The target is a polymerase beta nucleotidyltransferase domain-containing protein from Cyanophyceae, and the sequence used may be just one domain of it.

Target sequence: MQDKILTIAELRELSLQLLKKIPYLKMLVLFGSRATGNTNANSDWDFAVLCDEEKYNLYVQDHPLALFAIPGILGEIFKINSDNIDIIELNHCSELIAHFVARDGKVLYENQADEFEKFK

Starting design, a 93-residue minibinder: SLEKAAEQLKEILSSMKPEQEVGKFILEMKSNVVREGDGYRAVVINRARPIGETKYVDEVELDAGLLTEKEIYEYAREVIIKRKELIRKLKRQ

Predicted starting complex, target first:
């Protein structure tokens, strides 16, 4: 079973559901080949997440697997194979990865309209 | 709680496809998570065979003994990491 090919607009609309499952989420960004358009149905999905650190630290006390659960959550919402999803957490990533996210990223969700611009 | 930890492990496992194509291989996952006394016993097996063949050529088995609440979370992390490592290995072959 192949992953669906979804447009950025479709992904953004589906991303409106994310706060119910990831209440500490500040921003979700698609990057890598799926963001640049050099992809096929079996390409990996590279997502970057920015978390509210205070909310995350409280949430993880009851949900120690919180970040590990994100691929499954995104897979269910976007109807894609979670085994093909890679997650980068932006508070704890290398400068090189942050550069690629800023350069190539397509924002799917932000809790405030300027989160991605501030990240850049 | 023990039950919360087991539930979270089961949710992670349910997000994993029990069978899929990965590169030139079929990747299969089997799991069993059962309550036993004051803990849970868990086993997760990820194994691979070339497409069109029945003989497995790679396998990662994580067979835990009796797990307490903290150990369930540690086990879940290990299951996820080892499965990702196997998937990456299969894609490179």

The site on the target included a hydrophobic stretch formed by Pro64, Leu65 and Phe68, and a polar, acidic region around Asp44, Asn81, Asp83 and Asp86. The binder faced it with two helices, a loop and the start of a strand. All structures and binding outcomes here came from a prediction model, and none was measured in an assay. Each round's substitutions were made in the binder and judged against the current lead, initially the starting design.

Round 1 put arginine in place of Gln8 and aspartate in place of Ser15, and predicted affinity fell sharply. In the binder's first helix, Gln8 had hydrogen-bonded to the backbone of target Asp62 and rested against His63, while Ser15 had made a backbone hydrogen bond with target Ser82. The model could not place the variant reliably, so neither substitution could be singled out.

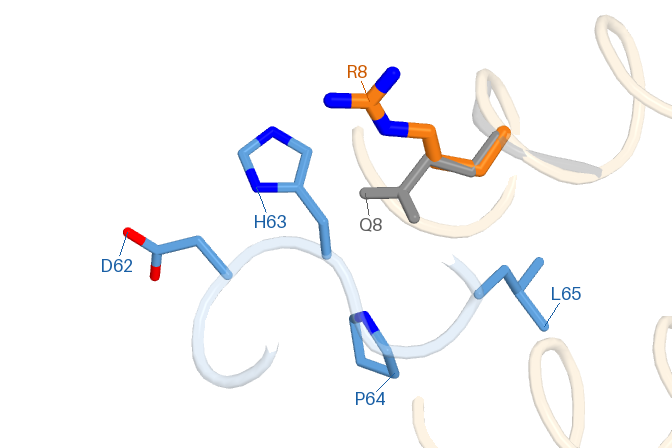
Arginine in place of Gln8 near target Asp62, His63 and Leu65, with the variant laid onto the earlier pose, the old side chain gray, the new one orange and target residues blue. Each close-up shows one of several predicted models, with close polar atoms joined by dashes; only those that persist from model to model count as bonds in the text.

Round 2 tried aspartate in place of Gln8 and alanine in place of Lys91. Predicted binding was much weaker, again without a dependable pose. Aspartate's side chain cannot donate a hydrogen bond as glutamine's does, and its charge may have been unwelcome near target Asp62. Alanine could not keep the salt bridge from Lys91, in the second helix, to target Asp44.

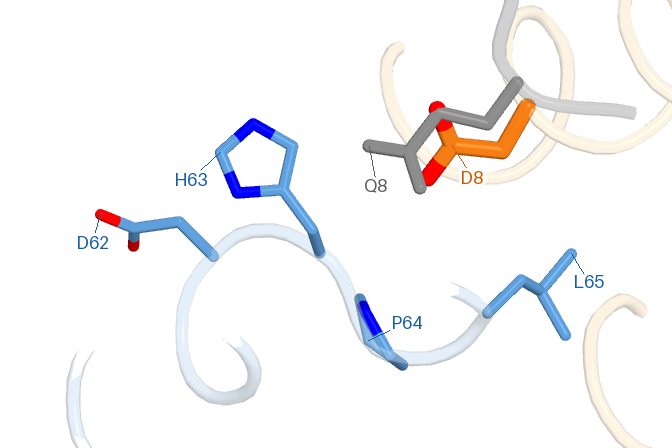
Aspartate in place of Gln8, with target Asp62, His63, Pro64 and Leu65.

With threonine in place of Ile12 and arginine in place of Ile80, round 3 came out far behind in the prediction. The isoleucines, one from each helix, had lain against target Leu65 and Phe68 respectively. No clear binding arrangement emerged, plausibly because polar and charged groups are poor partners for that greasy surface.

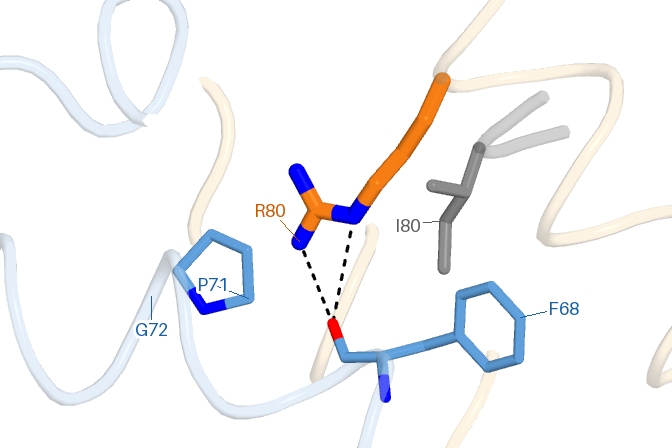
Arginine in place of Ile80, with target Phe68, Pro71 and Gly72.

Round 4 introduced glutamate in place of Lys4 and proline in place of Lys84, a pair expected to reduce affinity greatly. Binder Lys4 had held no lasting contact, whereas Lys84 had formed a salt bridge with target Asp86. Proline removed that charge and may have distorted the second helix, though the pose was too uncertain to tell.

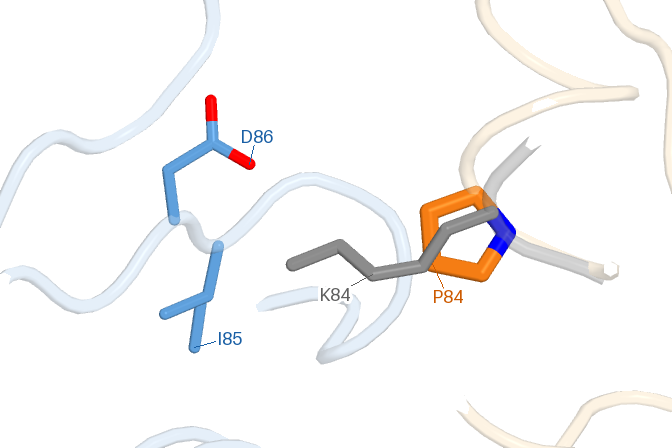
Proline in place of Lys84, with target Ile85 and Asp86.

In round 5, proline in place of Gln20 and leucine in place of Tyr73 lowered predicted affinity steeply. Gln20, on the binder's strand, had hydrogen-bonded to target Asn81 and Asp83, but proline only grazed Asp83, and nearby binder Lys17 lost touch with Asn81. Leucine kept the tyrosine's contacts with target Pro64 and Leu65. The lost hydrogen bonds seemed the likelier cause, although neither substitution was tried alone.

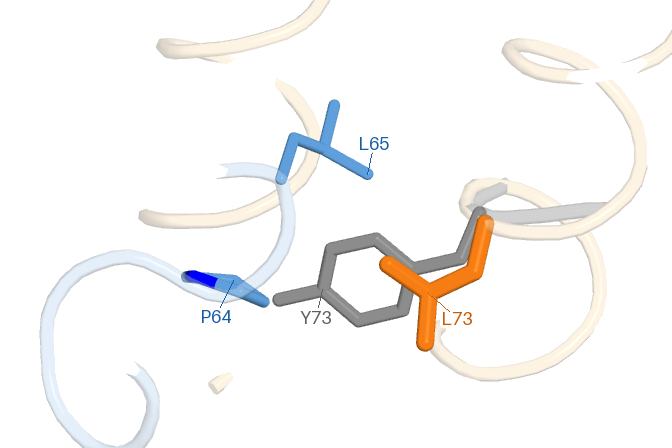
Leucine in place of Tyr73 beside target Pro64 and Leu65, with the old binder laid onto the new pose.

Round 6 combined threonine in place of Ser15 with aspartate in place of Lys84. Predicted binding was far weaker, and the model found no convincing placement. Reversing the charge at binder position 84 probably turned attraction to target Asp86 into repulsion, while the threonine's part remained unknown.

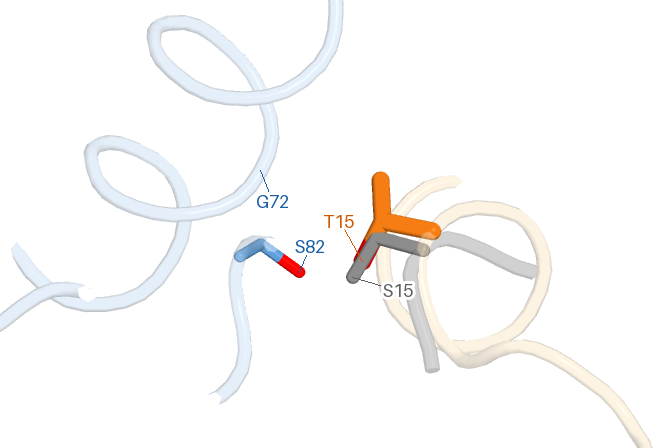
Threonine in place of Ser15, with target Gly72 and Ser82.

Round 7 used glycine in place of Lys91, and predicted affinity rose. The salt bridge to target Asp44 disappeared, and glycine made no lasting contact. At the other end of the interface, binder Lys4 and Ala5 settled against target Asp62 and Pro64, and Gln8 moved its hydrogen bond to the backbone of Leu65. Binder Tyr73 and Ala76 lost contact with target Pro64 and Leu65 respectively. This rearrangement may have been a better fit, but the local contacts did not explain the gain. The Gly91 design became the current lead.

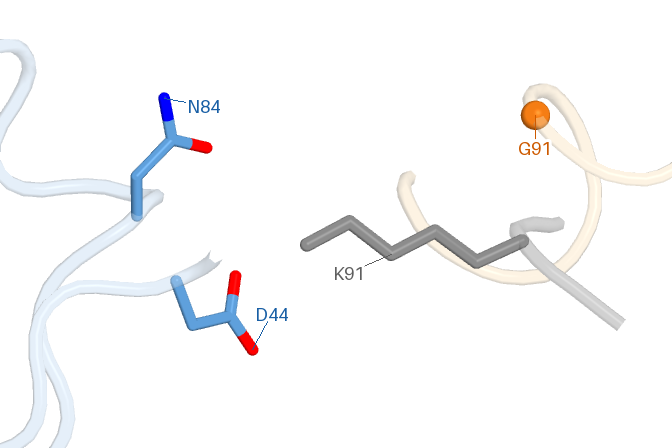
Glycine in place of Lys91, with target Asp44 and Asn84.

Round 8 placed glutamate at Arg77 and valine at Ile80, which was expected to hurt considerably. Both second-helix positions still touched target Phe68, and the glutamate also reached Leu65, but the first-helix contacts gained in round 7 were undone. Valine offers less hydrophobic surface, and glutamate brought negative charge toward an already acidic site, so either could have contributed.

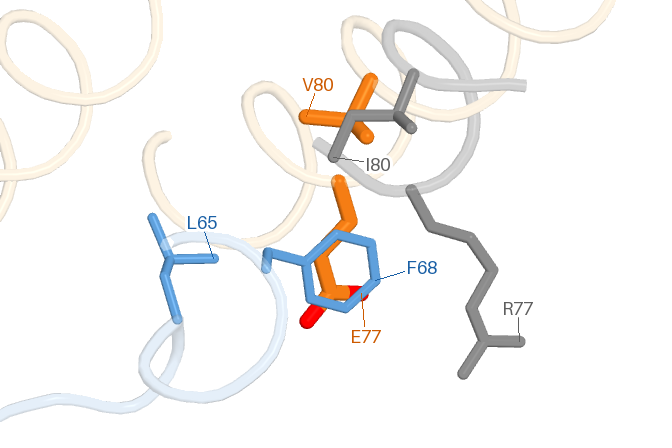
Glutamate in place of Arg77 and valine in place of Ile80, with target Leu65 and Phe68.

Lysine in place of Ser15, the sole substitution of round 9, left the design far behind in the prediction. Serine had only brushed target Gly72 and Ser82 in the current lead, whereas lysine lay against Gly72 and Glu76 and formed a salt bridge with the latter. These apparently favorable contacts did not account for the drop.

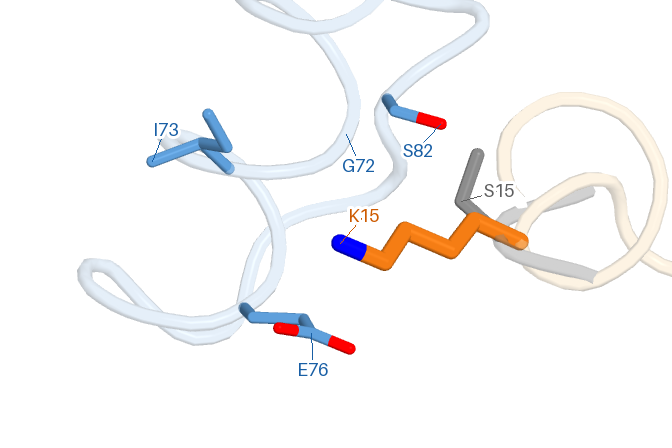
Lysine in place of Ser15, with target Gly72, Ile73, Glu76 and Ser82.

For round 10, leucine in place of Ile12 and aspartate in place of Glu21 gave much weaker predicted binding. Binder Ile12 had nestled among target Leu65, Phe68 and Ala69, but leucine made only glancing contact with Phe68. The shorter aspartate, on the strand, lost the contact with target Met1, and binder Gln8 let go of target Leu65. Since leucine is about as hydrophobic as isoleucine, the poorer packing suggested that shape mattered at position 12.

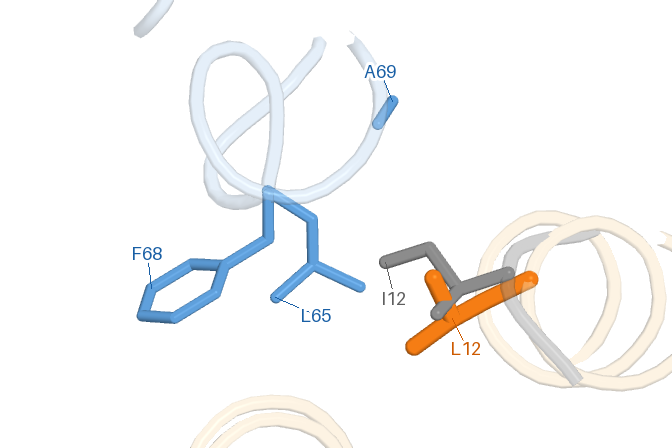
Leucine in place of Ile12, with target Leu65, Phe68 and Ala69.

Round 11 paired threonine in place of Ala5 with lysine in place of Ser15, and came out ahead in the prediction. In the first helix, threonine extended the alanine's contact with target Pro64 to include Leu65. Lysine again met target Gly72 and Glu76, now with a backbone hydrogen bond to Ser82 as well. Binder Gln8 bonded to the backbones of both target Asp62 and Leu65, and binder Ala76 regained Leu65. Only Thr5 distinguished this design from that of round 9, so it made the difference when Lys15 was present, perhaps by seating the helix better. Both substitutions were carried into the new lead.

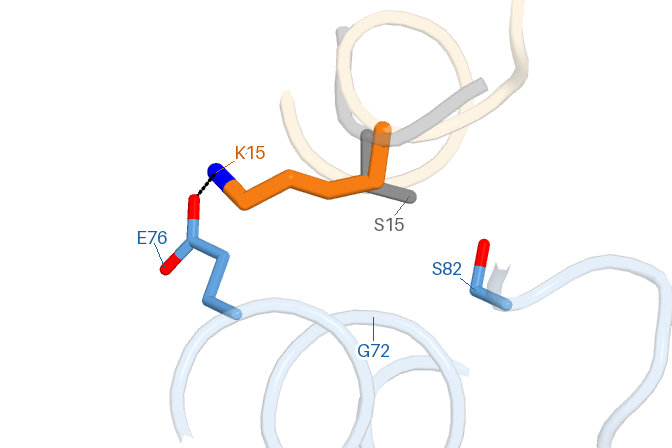
Lysine in place of Ser15, with target Gly72, Glu76 and Ser82.

In round 12, glutamate in place of Gln8 and phenylalanine in place of Ile12 were expected to reduce affinity substantially. Glutamate kept the hydrogen bond to the target's Leu65 backbone but lost the one to Asp62, consistent with its lack of a side-chain donor. Phenylalanine touched only target Phe68, giving up Leu65 and Ala69, and binder Lys15 came away from target Gly72. The ring may have been too bulky for the isoleucine's niche.

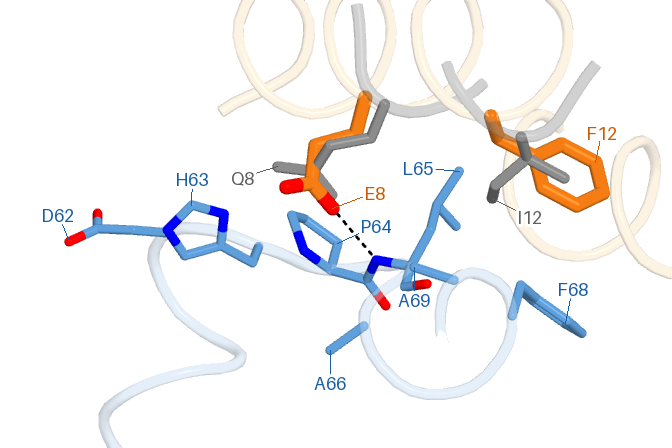
Glutamate in place of Gln8 and phenylalanine in place of Ile12, with target Asp62, Leu65, Phe68 and Ala69.

Round 13 tested proline in place of Lys4, and predicted affinity dropped a long way. Binder Lys4 had by then formed a salt bridge with target Asp62, while proline made no stable contact. The pose shifted and binder Gln8 also lost its bond to Asp62, so proline may have disturbed the start of the first helix as well as removing a charge.

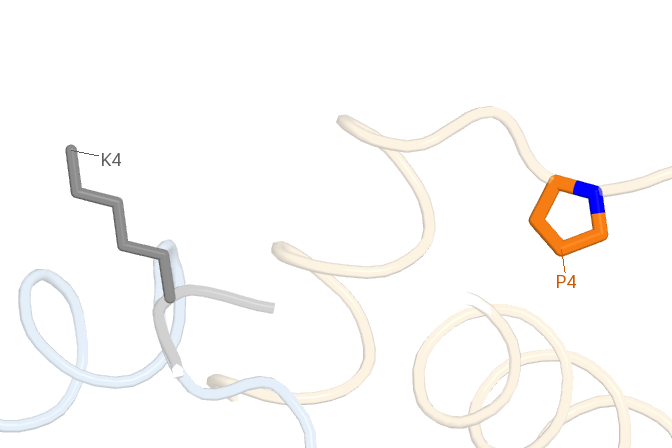
Proline in place of Lys4, with the old binder laid onto the new pose and no target residue close enough to draw.

With arginine in place of Ala76, round 14 finished well behind in the prediction. This second-helix alanine had fitted against target Leu65 and Phe68. Arginine touched only Phe68, and binder Arg77 and Ile80 both lost that ring. Despite a few new contacts elsewhere, the long, charged side chain appeared to crowd its neighbors off the hydrophobic patch.

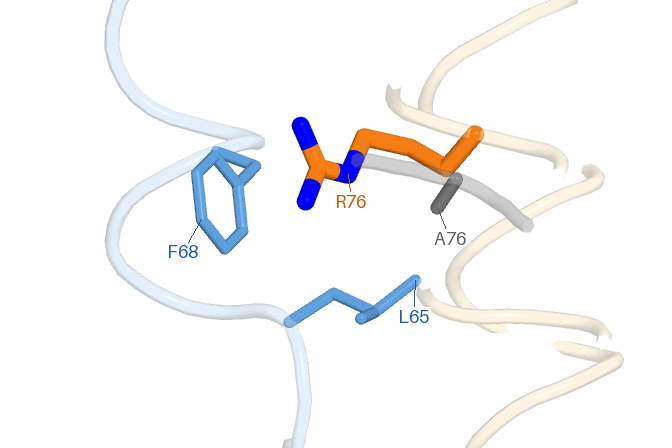
Arginine in place of Ala76, with target Leu65 and Phe68.

Round 15 put serine in place of Ile12 and isoleucine in place of Lys15. Predicted binding was much weaker, with no trustworthy pose. Serine was probably too small and polar to cover target Leu65, Phe68 and Ala69, and isoleucine could not pair with target Glu76.

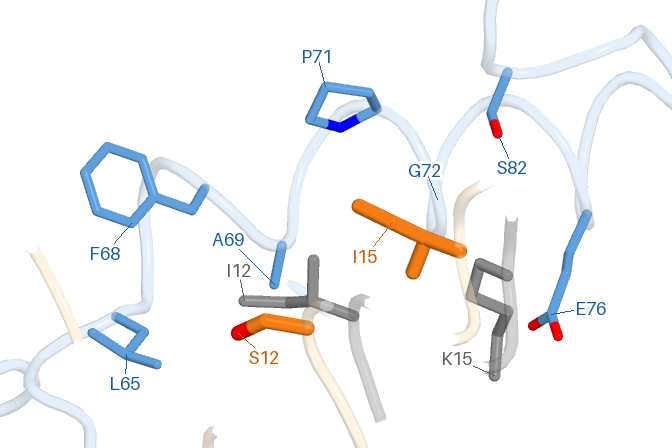
Serine in place of Ile12 and isoleucine in place of Lys15 near target Leu65, Phe68, Gly72 and Glu76, with the variant laid onto the earlier pose.

Round 16 brought phenylalanine in place of Ile87 and lysine in place of Gly91, together expected to enhance affinity. Late in the second helix, phenylalanine kept the isoleucine's contact with target Asp83 and added Asn84. The restored lysine regained its salt bridge to target Asp44, and now also hydrogen-bonded to Asn84 and the backbone of Asn42. Binder Lys4 lost its salt bridge to target Asp62. Because removing Lys91 had been favorable in round 7, its value may depend on its surroundings, including Phe87, though neither substitution was isolated here. This design became the current lead.

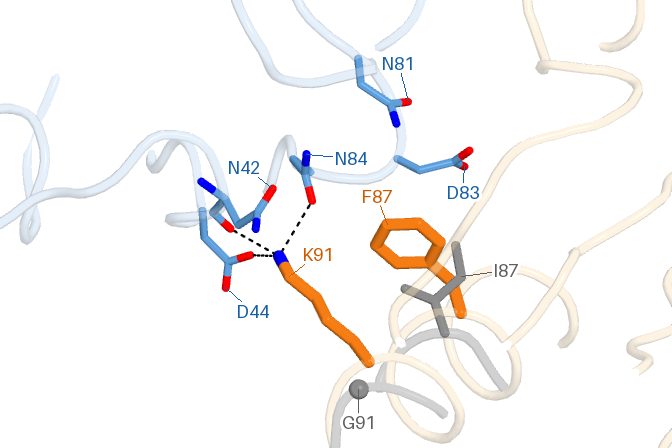
Phenylalanine in place of Ile87 and lysine in place of Gly91, with target Asn42, Asp44, Asp83 and Asn84.

In round 17, asparagine in place of both Gln8 and Gln20 lowered predicted affinity. Binder Asn20 retained the hydrogen bonds to target Asn81 and Asp83. Binder Asn8 still bonded to the target's Leu65 backbone but no longer to Asp62, presumably for lack of reach. Binder Lys17 and Tyr73 also lost contact with target Asn81 and Pro64 respectively, and the return of the Lys4 salt bridge did not compensate.

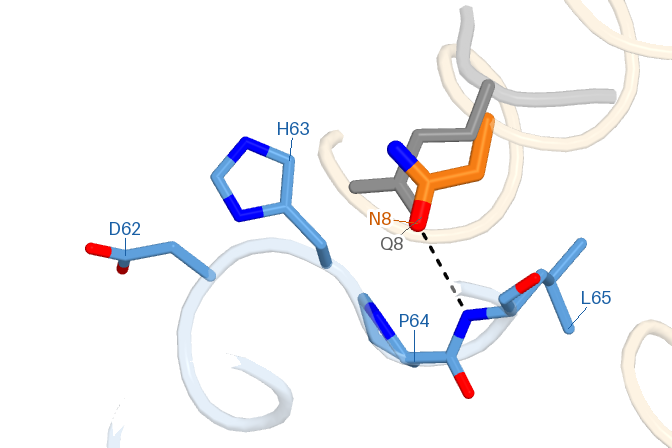
Asparagine in place of Gln8, with target Asp62, His63, Pro64 and Leu65.

The best design overall was that of round 16, which differed from the start by Thr5, Lys15 and Phe87. It came out far ahead of the starting design in the prediction, with a confidently modelled interface.

Final design: SLEKTAEQLKEILSKMKPEQEVGKFILEMKSNVVREGDGYRAVVINRARPIGETKYVDEVELDAGLLTEKEIYEYAREVIIKRKELFRKLKRQ

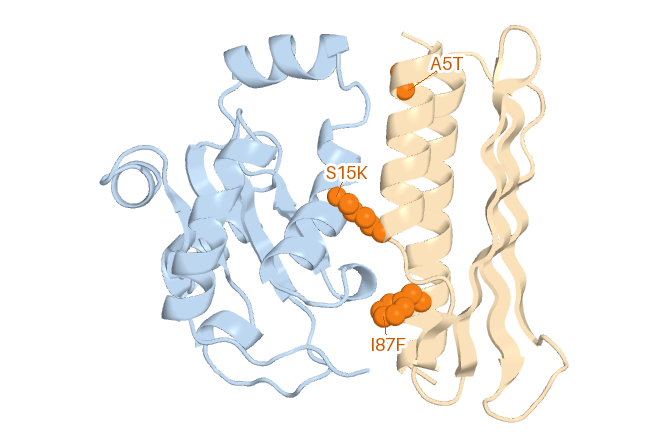
The whole final complex, with the target pale blue, the binder pale orange and the side chains that differ from the start as orange spheres.

The predictions favored a binder that closely covered the target's Pro64, Leu65, Phe68 and Ala69. That meant isoleucine at binder positions 12 and 80, a small residue at 76, and Thr5, Tyr73 and Arg77 around them. Glutamines at binder positions 8 and 20 supplied hydrogen bonds to the target's Asp62 and Leu65 backbones and to Asn81 and Asp83. Positive side chains suited the acidic region, with binder Arg83 facing target Asp83 and binder Lys84 and Arg88 facing Asp86. Binder Lys15 toward target Glu76 was favored only with Thr5, and binder Lys91 toward target Asp44 was favored when restored together with Phe87.

The predictions argued against proline at the binder positions tried, a large charged residue at 76, acidic residues at 8, 77 or 84, and reshaping Ile12 or shortening Gln8, although most of that evidence came from paired substitutions. A new salt bridge was not enough to raise predicted affinity, and was best judged alongside the fit of both helices against the target.